Engineer: An aspartate sits right beside an arginine in a loop of TsaE, the tRNA threonylcarbamoyladenosine biosynthesis protein, here from Bacteria candidate phyla. The target sequence is: MKILSKSSDETVRLGEKLGESLRGGEIIALYGDLGGGKTQLTKGLAKGLRIKDNIISPTFVIRRDYRGSALNLLHYDFYRFEVPDQELIESLEEGINPDNVTVIEWAERVEKYLPRDTIKITFHYVSENEREIEVKGVSF

My starting binder is this antibody Fv: VH: EVQLVESGGGLVQPGGSLRLSCAASGFTYPIKSFHWVRQAPGKGLEWVASINTTDDDPSYADSVKGRFTISADTSKNTAYLQMNSLRAEDTAVYYCARTYLYALDYWGQGTLVTVSS VL: DIQMTQSPSSLSASVGDRVTITCRASQSITFFLAWYQQKPGKAPKLLIYSASNLQSGVPSRFSGSRSGTDFTLTISSLQPEDFATYYCQQASQDSYTFGQGTKVEIK

Backbone model:
Amino acid sequence: MKILSKSSDETVRLGEKLGESLRGGEIIALYGDLGGGKTQLTKGLAKGLRIKDNIISPTFVIRRDYRGSALNLLHYDFYRFEVPDQELIESLEEGINPDNVTVIEWAERVEKYLPRDTIKITFHYVSENEREIEVKGVSF
Amino acid sequence: EVQLVESGGGLVQPGGSLRLSCAASGFTYPIKSFHWVRQAPGKGLEWVASINTTDDDPSYADSVKGRFTISADTSKNTAYLQMNSLRAEDTAVYYCARTYLYALDYWGQGTLVTVSS
Amino acid sequence: DIQMTQSPSSLSASVGDRVTITCRASQSITFFLAWYQQKPGKAPKLLIYSASNLQSGVPSRFSGSRSGTDFTLTISSLQPEDFATYYCQQASQDSYTFGQGTKVEIK
Repeated sequence: MKILSKSSDETVRLGEKLGESLRGGEIIALYGDLGGGKTQLTKGLAKGLRIKDNIISPTFVIRRDYRGSALNLLHYDFYRFEVPDQELIESLEEGINPDNVTVIEWAERVEKYLPRDTIKITFHYVSENEREIEVKGVSF
Repeated sequence: EVQLVESGGGLVQPGGSLRLSCAASGFTYPIKSFHWVRQAPGKGLEWVASINTTDDDPSYADSVKGRFTISADTSKNTAYLQMNSLRAEDTAVYYCARTYLYALDYWGQGTLVTVSS
Repeated sequence: DIQMTQSPSSLSASVGDRVTITCRASQSITFFLAWYQQKPGKAPKLLIYSASNLQSGVPSRFSGSRSGTDFTLTISSLQPEDFATYYCQQASQDSYTFGQGTKVEIK
């Protein structure tokens, strides 16, 4: 499905609806240019998962983990890694279980490692405050 | 009771067609992805096809591309495998399975397809 | 497609033995590996998902591990009900490839 978002608040609300629909074990791959709304969607996602922490993009630390009362959020950002090493790829697999949701920014860098049923969200630039958000692999 | 029930197997001549069905019942949530996996007599498991029902997104093994079509009817919680241009090497038990945590956690009991002249 | 090579193709073991089965992926990009048990005339049963995670209801004597492209299924103390054929399976964007299987027989 394709959704026009006219503000960061609309992107956060979309992420919140998505987070409310998740059951655990999902991988959410985020695609699109820098500043496209990926971290805003992730903030919404955390809210829908009832995670209280402030979401900060892990661009320089690669991964941040957030604990929730029901589900945890594993937040990856592969911006700095054109070719991720084997240990990093293995950490993605180790994180998959019913208690975790995994979100990956700059998922282009790891796409060939992801299973076909991965939830895929692509951000397309429309204007300064507008993005077209394409969502595949989930209904909500 | 949770079940996946395959049907539609039988004897068919080379070049013929069959349509397999996989009916799911008793699952708490709608099935997101269905898979067909086959096993020739005395041989190992071979993945055939899958469909993500959310996006109607099929995928096929190279050995069946262009001959087999997977589909799903979400209102009936049922997947189908249309098999055309059947060959002797397609003879197998065909299992239906579902995905959970990117693995096949639930399997049907299989339906036998025999392709012989 | 990614090829999965299982070894050994068969083995004989006694009750109480530690059994190790390996799968090697043809490419370093493989993960989301699962292990299945199949008894004659029955559908396969999931044992391990994501290389090392035990499926609910599966005995703790089963374990899985990974080192690079090498994946291992271990049965720490073989029981009579464990005599079966075991398969690994990888999941990718394009395909779901099984290994050729390992038959575990009573000695």

Analyst: That aspartate is D117, next to R116. H: and L: mark the binder's heavy and light chains, numbered sequentially, and unprefixed residues are the target's. Every structure and outcome here is a prediction, with no measured affinity behind it. Each mutant is compared with the template, the best design so far.

Engineer: Does binding rise after S to Y at position L:50?

Analyst: No, it is predicted to fall sharply. L:S50, in CDR-L2, only grazes E93 and I96. Tyrosine rests against I96, but H:Y102 loses that residue and H:N52 loses its hydrogen bond to D117. The ring may be crowding the interface.

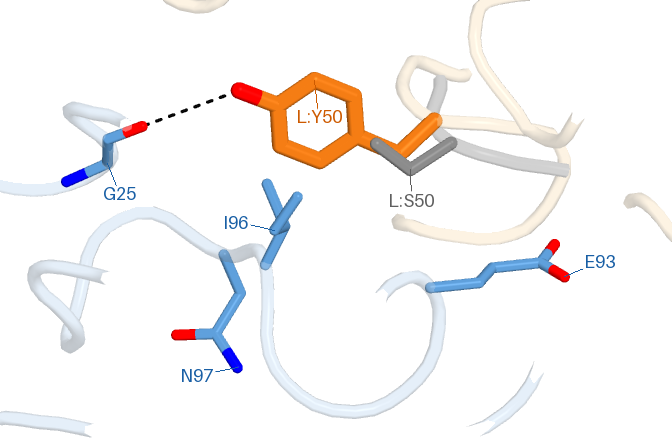
S to Y at position L:50 near E93 and I96, with the old side chain gray, the new one orange and target residues blue. The close-ups each come from a single predicted structure, whose polar contacts are dashed; the text goes by what most predictions agree on, which may be fewer bonds.

Engineer: Is binding preserved with F to W at position L:32?

Analyst: Preserved and improved, in the prediction. This CDR-L1 residue lies against I27, I96 and P115 either way. Its backbone hydrogen bond to E93 goes, but tryptophan bonds to the backbone of Y113. The indole probably suits a hydrophobic patch with a polar rim. Elsewhere, H:Y100 gains a bond to the G24 backbone and L:S52 one to E93. This mutant becomes the template.

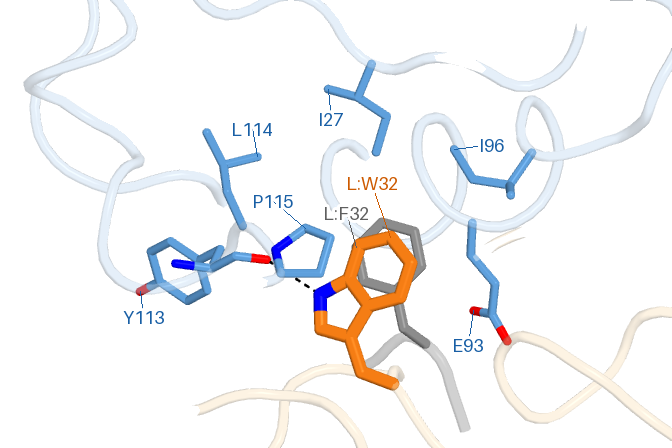
F to W at position L:32, with I27, I96, Y113 and P115.

Engineer: Is binding lower or higher after W to T at position L:32 together with A to L at position L:51?

Analyst: Lower, as modelled. Threonine keeps P115 but gives up I27, I96 and the Y113 bond, while leucine leans on E93, which alanine hardly reached. Losing the ring is the likely cost, though the two mutations cannot be separated. The template stays.

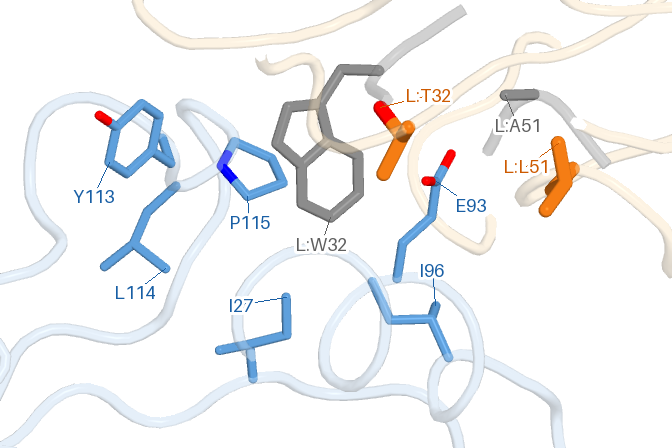
W to T at position L:32 and A to L at position L:51, with I27, E93, I96 and P115.

Engineer: Does N to D at position L:53 make the binder stick better?

Analyst: No, it makes predicted binding worse. L:N53, in CDR-L2, hydrogen-bonds to the I96 backbone, whereas aspartate merely brushes I96 and E93. It cannot donate a hydrogen bond and brings negative charge toward a glutamate, either of which could hurt.

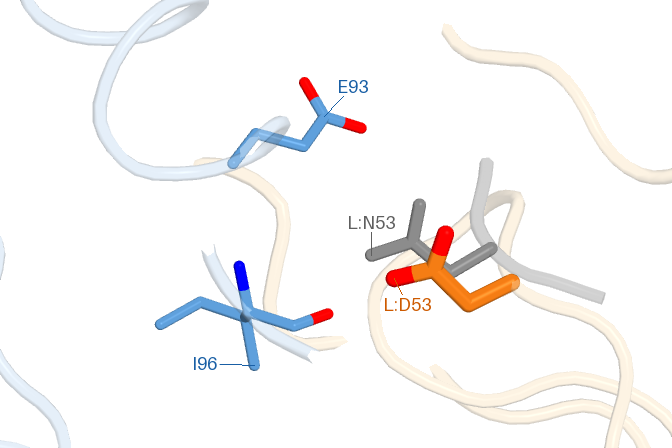
N to D at position L:53, with E93 and I96.

Engineer: Does binding rise after S to T at position L:50?

Analyst: No, it stays flat in the prediction, so the template stands. Threonine, like serine, has only marginal contact with E93 and I96. This spot apparently accommodates an extra methyl group more readily than a tyrosine ring.

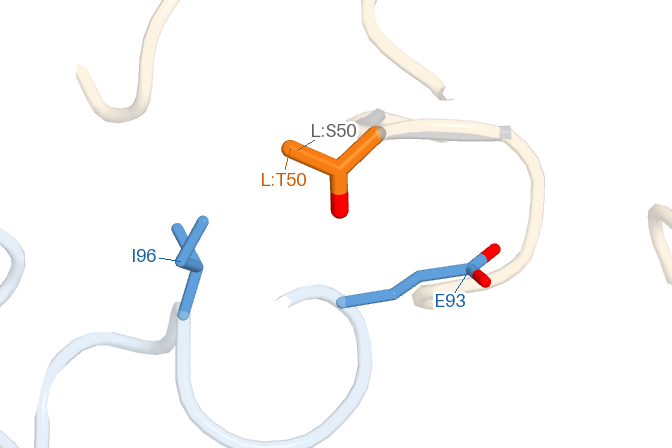
S to T at position L:50, with E93 and I96.

Engineer: Is binding preserved with F to L at position L:31?

Analyst: No, predicted binding is greatly reduced. In the template, this CDR-L1 phenylalanine spans I89, L92, E93 and I96, along a target helix and just beyond it. Leucine retains only E93, and neighbouring L:T30 loses I89. Hydrophobicity seems insufficient without the ring's reach.

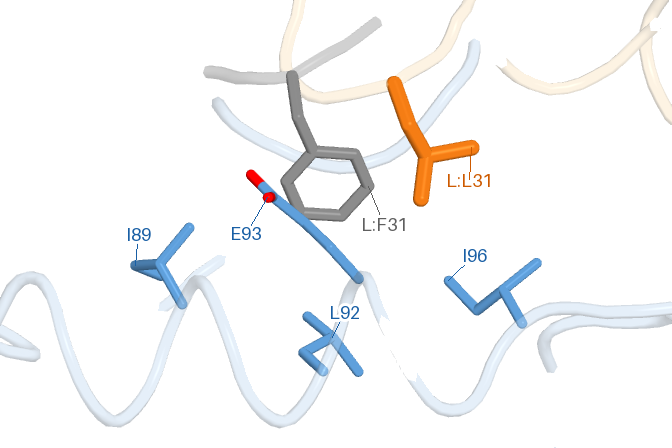
F to L at position L:31, with I89, L92, E93 and I96.

Engineer: Is binding lower or higher after T to V at position H:99?

Analyst: Neither; it is computed to be essentially the same. Both side chains sit in CDR-H3 at the fringe of D117. H:S33 loses its hydrogen bond to D117 without evident cost. Valine matches threonine's shape, so the hydroxyl looks dispensable. The template keeps threonine.

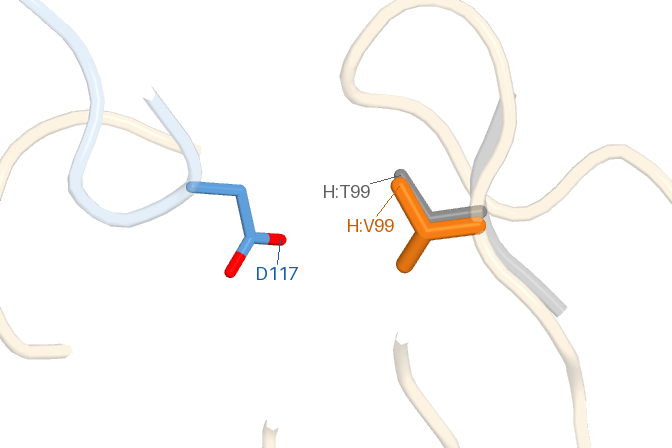
T to V at position H:99, with D117.

Engineer: Would T to D at position H:99 help the binder stick?

Analyst: No, the predicted outcome is far worse. The mutant has no reliable modelled placement on the target, so its contacts cannot be read. Since threonine lies near D117 and neutral valine is tolerated, repulsion between aspartates is a plausible cause.

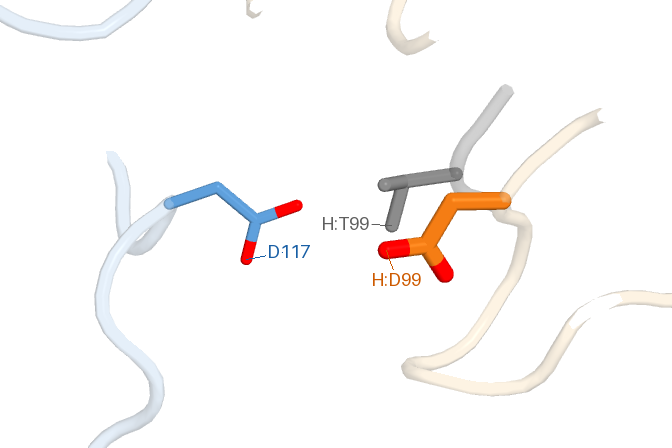
T to D at position H:99, with D117.

Engineer: Does binding rise after Y to I at position H:102?

Analyst: No, a steep fall is predicted. This CDR-H3 tyrosine nestles among I27, I96, P115 and D117 and hydrogen-bonds to the backbones of G25 and I27. Isoleucine holds only P115. The short, branched side chain probably leaves much of that space empty.

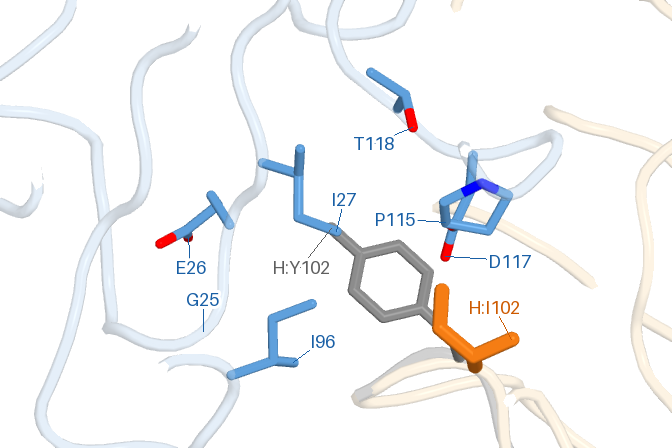
Y to I at position H:102, with G25, I27, I96, P115 and D117.

Engineer: Is binding preserved with S to D at position L:52?

Analyst: No, it is expected to weaken. The CDR-L2 serine hydrogen-bonds to E93, and aspartate replaces that bond with a close approach of like charges. L:T30 and L:F31 also lose I89. As at L:53, an acid seems poorly suited to facing this helix.

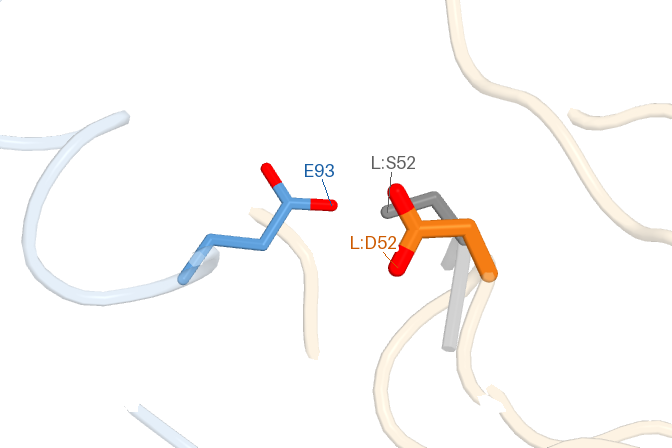
S to D at position L:52, with E93.

Engineer: Is binding lower or higher after Y to T at position H:100?

Analyst: Lower, by prediction. The CDR-H3 tyrosine lies against R23 and hydrogen-bonds to the G24 backbone, while threonine makes no lasting contact with the target. It is presumably too short to reach this loop.

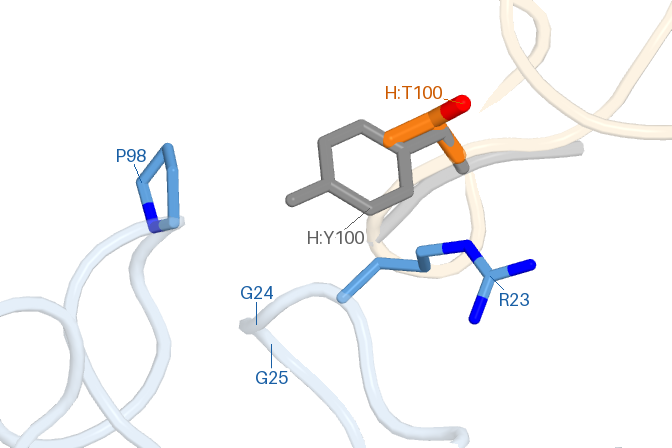
Y to T at position H:100, with R23 and G24.

Engineer: Does F to Y at position L:31 give a better grip?

Analyst: No, it makes modelled binding much worse. Tyrosine keeps phenylalanine's contacts with I89, L92 and E93 but loses I96, as leucine does. That change alone hardly explains so large a drop; the hydroxyl may fit badly against a largely nonpolar surface.

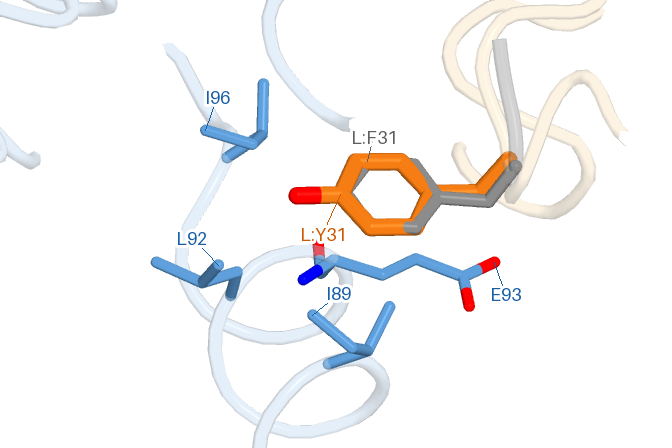
F to Y at position L:31, with I89, L92, E93 and I96.

Engineer: Does binding rise after D to T at position H:57?

Analyst: No, it falls in the prediction. H:D57, in CDR-H2, forms a salt bridge with R116, which threonine scarcely reaches. H:S33 also lets go of D117, and H:D55 of K136 and G137. Here an acid has a positive partner, and that pairing may steady the surrounding contacts.

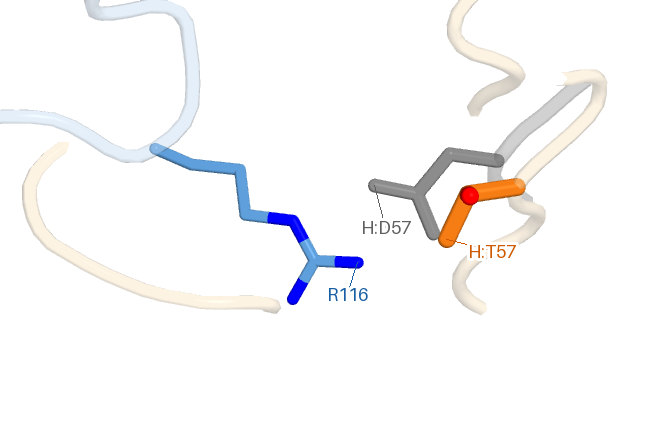
D to T at position H:57, with R116.

Engineer: Is binding preserved with Y to I at position H:29?

Analyst: No, the computed binding is reduced. Both residues touch R23 from CDR-H1, although H:P58 loses its backbone hydrogen bond to R116. The local contacts offer little explanation. Perhaps a flat ring suits arginine's guanidinium group better than an aliphatic chain does.

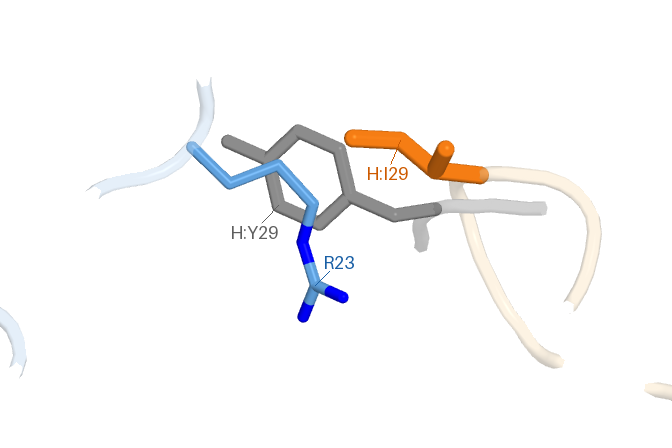
Y to I at position H:29, with R23.

Engineer: Is binding lower or higher after K to V at position H:32?

Analyst: Higher, as predicted from the model. In the template, this CDR-H1 lysine only skims E26, I119, G137 and V138, and valine skims just G137. The changes lie nearby: H:N52 bonds to D117 and H:T54 to the G137 backbone, while H:D55 loses K136 and G137. Removing a long, underused side chain may let CDR-H2 settle differently. This mutant is the new template.

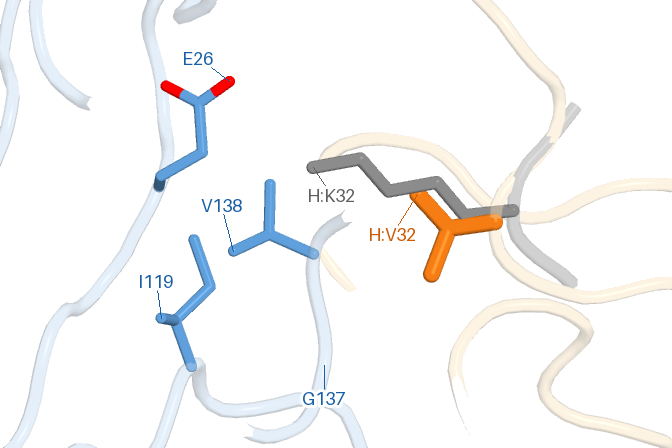
K to V at position H:32, with E26, I119, G137 and V138.

Engineer: Does N to K at position L:53, together with S to L at position L:92, make the binder stick better?

Analyst: Yes, it improves predicted binding. Where asparagine bonds to the I96 backbone, lysine reaches the backbones of E93, E94 and I96. In CDR-L3, leucine trades serine's backbone hydrogen bond with R116 for packing against Y113 and L114. A positive donor plausibly suits the acidic helix end, and leucine its nonpolar neighbours, but neither can be credited alone. Both mutations enter the template.

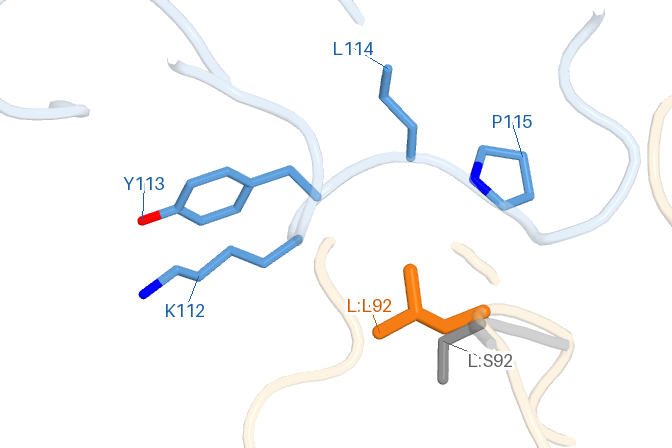
S to L at position L:92, with Y113 and L114.

Engineer: Does binding rise after R to K at position H:98 together with Y to F at position H:102?

Analyst: No, predicted binding stays level, and the template is unchanged. Lysine, like arginine, leaves a positive charge near R23. Phenylalanine loses the bond to the I27 backbone but still contacts I27, P115 and D117, and H:T99 gains a bond to D117. Set beside isoleucine's result, this suggests the ring matters more than the hydroxyl, though the paired mutations could offset each other.

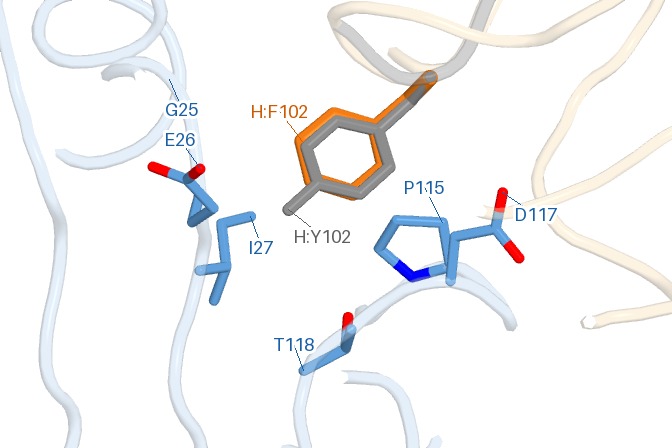
Y to F at position H:102, with I27, P115 and D117.

Engineer: Which design comes out best overall?

Analyst: The one carrying K to V at position H:32, F to W at position L:32, N to K at position L:53 and S to L at position L:92. Its predicted binding is far better than the starting design's, and its interface is modelled with confidence. Its sequence is: VH: EVQLVESGGGLVQPGGSLRLSCAASGFTYPIVSFHWVRQAPGKGLEWVASINTTDDDPSYADSVKGRFTISADTSKNTAYLQMNSLRAEDTAVYYCARTYLYALDYWGQGTLVTVSS VL: DIQMTQSPSSLSASVGDRVTITCRASQSITFWLAWYQQKPGKAPKLLIYSASKLQSGVPSRFSGSRSGTDFTLTISSLQPEDFATYYCQQALQDSYTFGQGTKVEIK

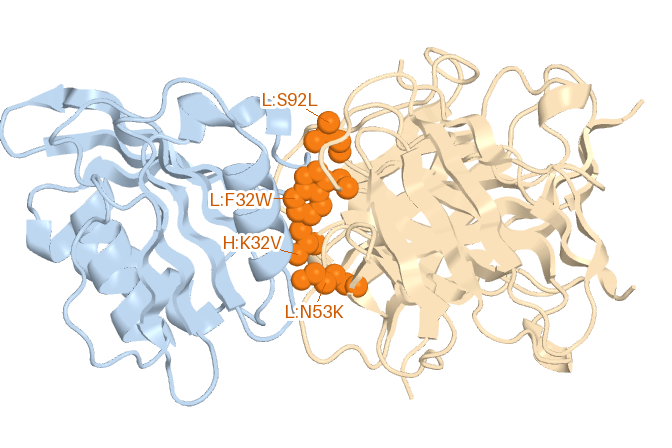
The final complex, with the target pale blue, the binder pale orange and side chains that differ from the start as orange spheres.

Engineer: What does this target want from a binder?

Analyst: The predictions favor aromatic rings across its hydrophobic patch: phenylalanine at L:31 against I89, L92 and I96, tryptophan at L:32 against I27, I96 and P115, and tyrosine, or possibly phenylalanine, at H:102. Tyrosines at H:29 and H:100 suit R23.

Around that core, they favor aspartate at H:57 for R116, serine at L:52 near E93, and valine over lysine at H:32. Lysine at L:53 and leucine at L:92 are favored as a pair.

They disfavor shrinking those rings, adding a hydroxyl at L:31, placing a bulky ring at L:50, and putting acids at L:52, L:53 or H:99, where they face the target's own E93 or D117.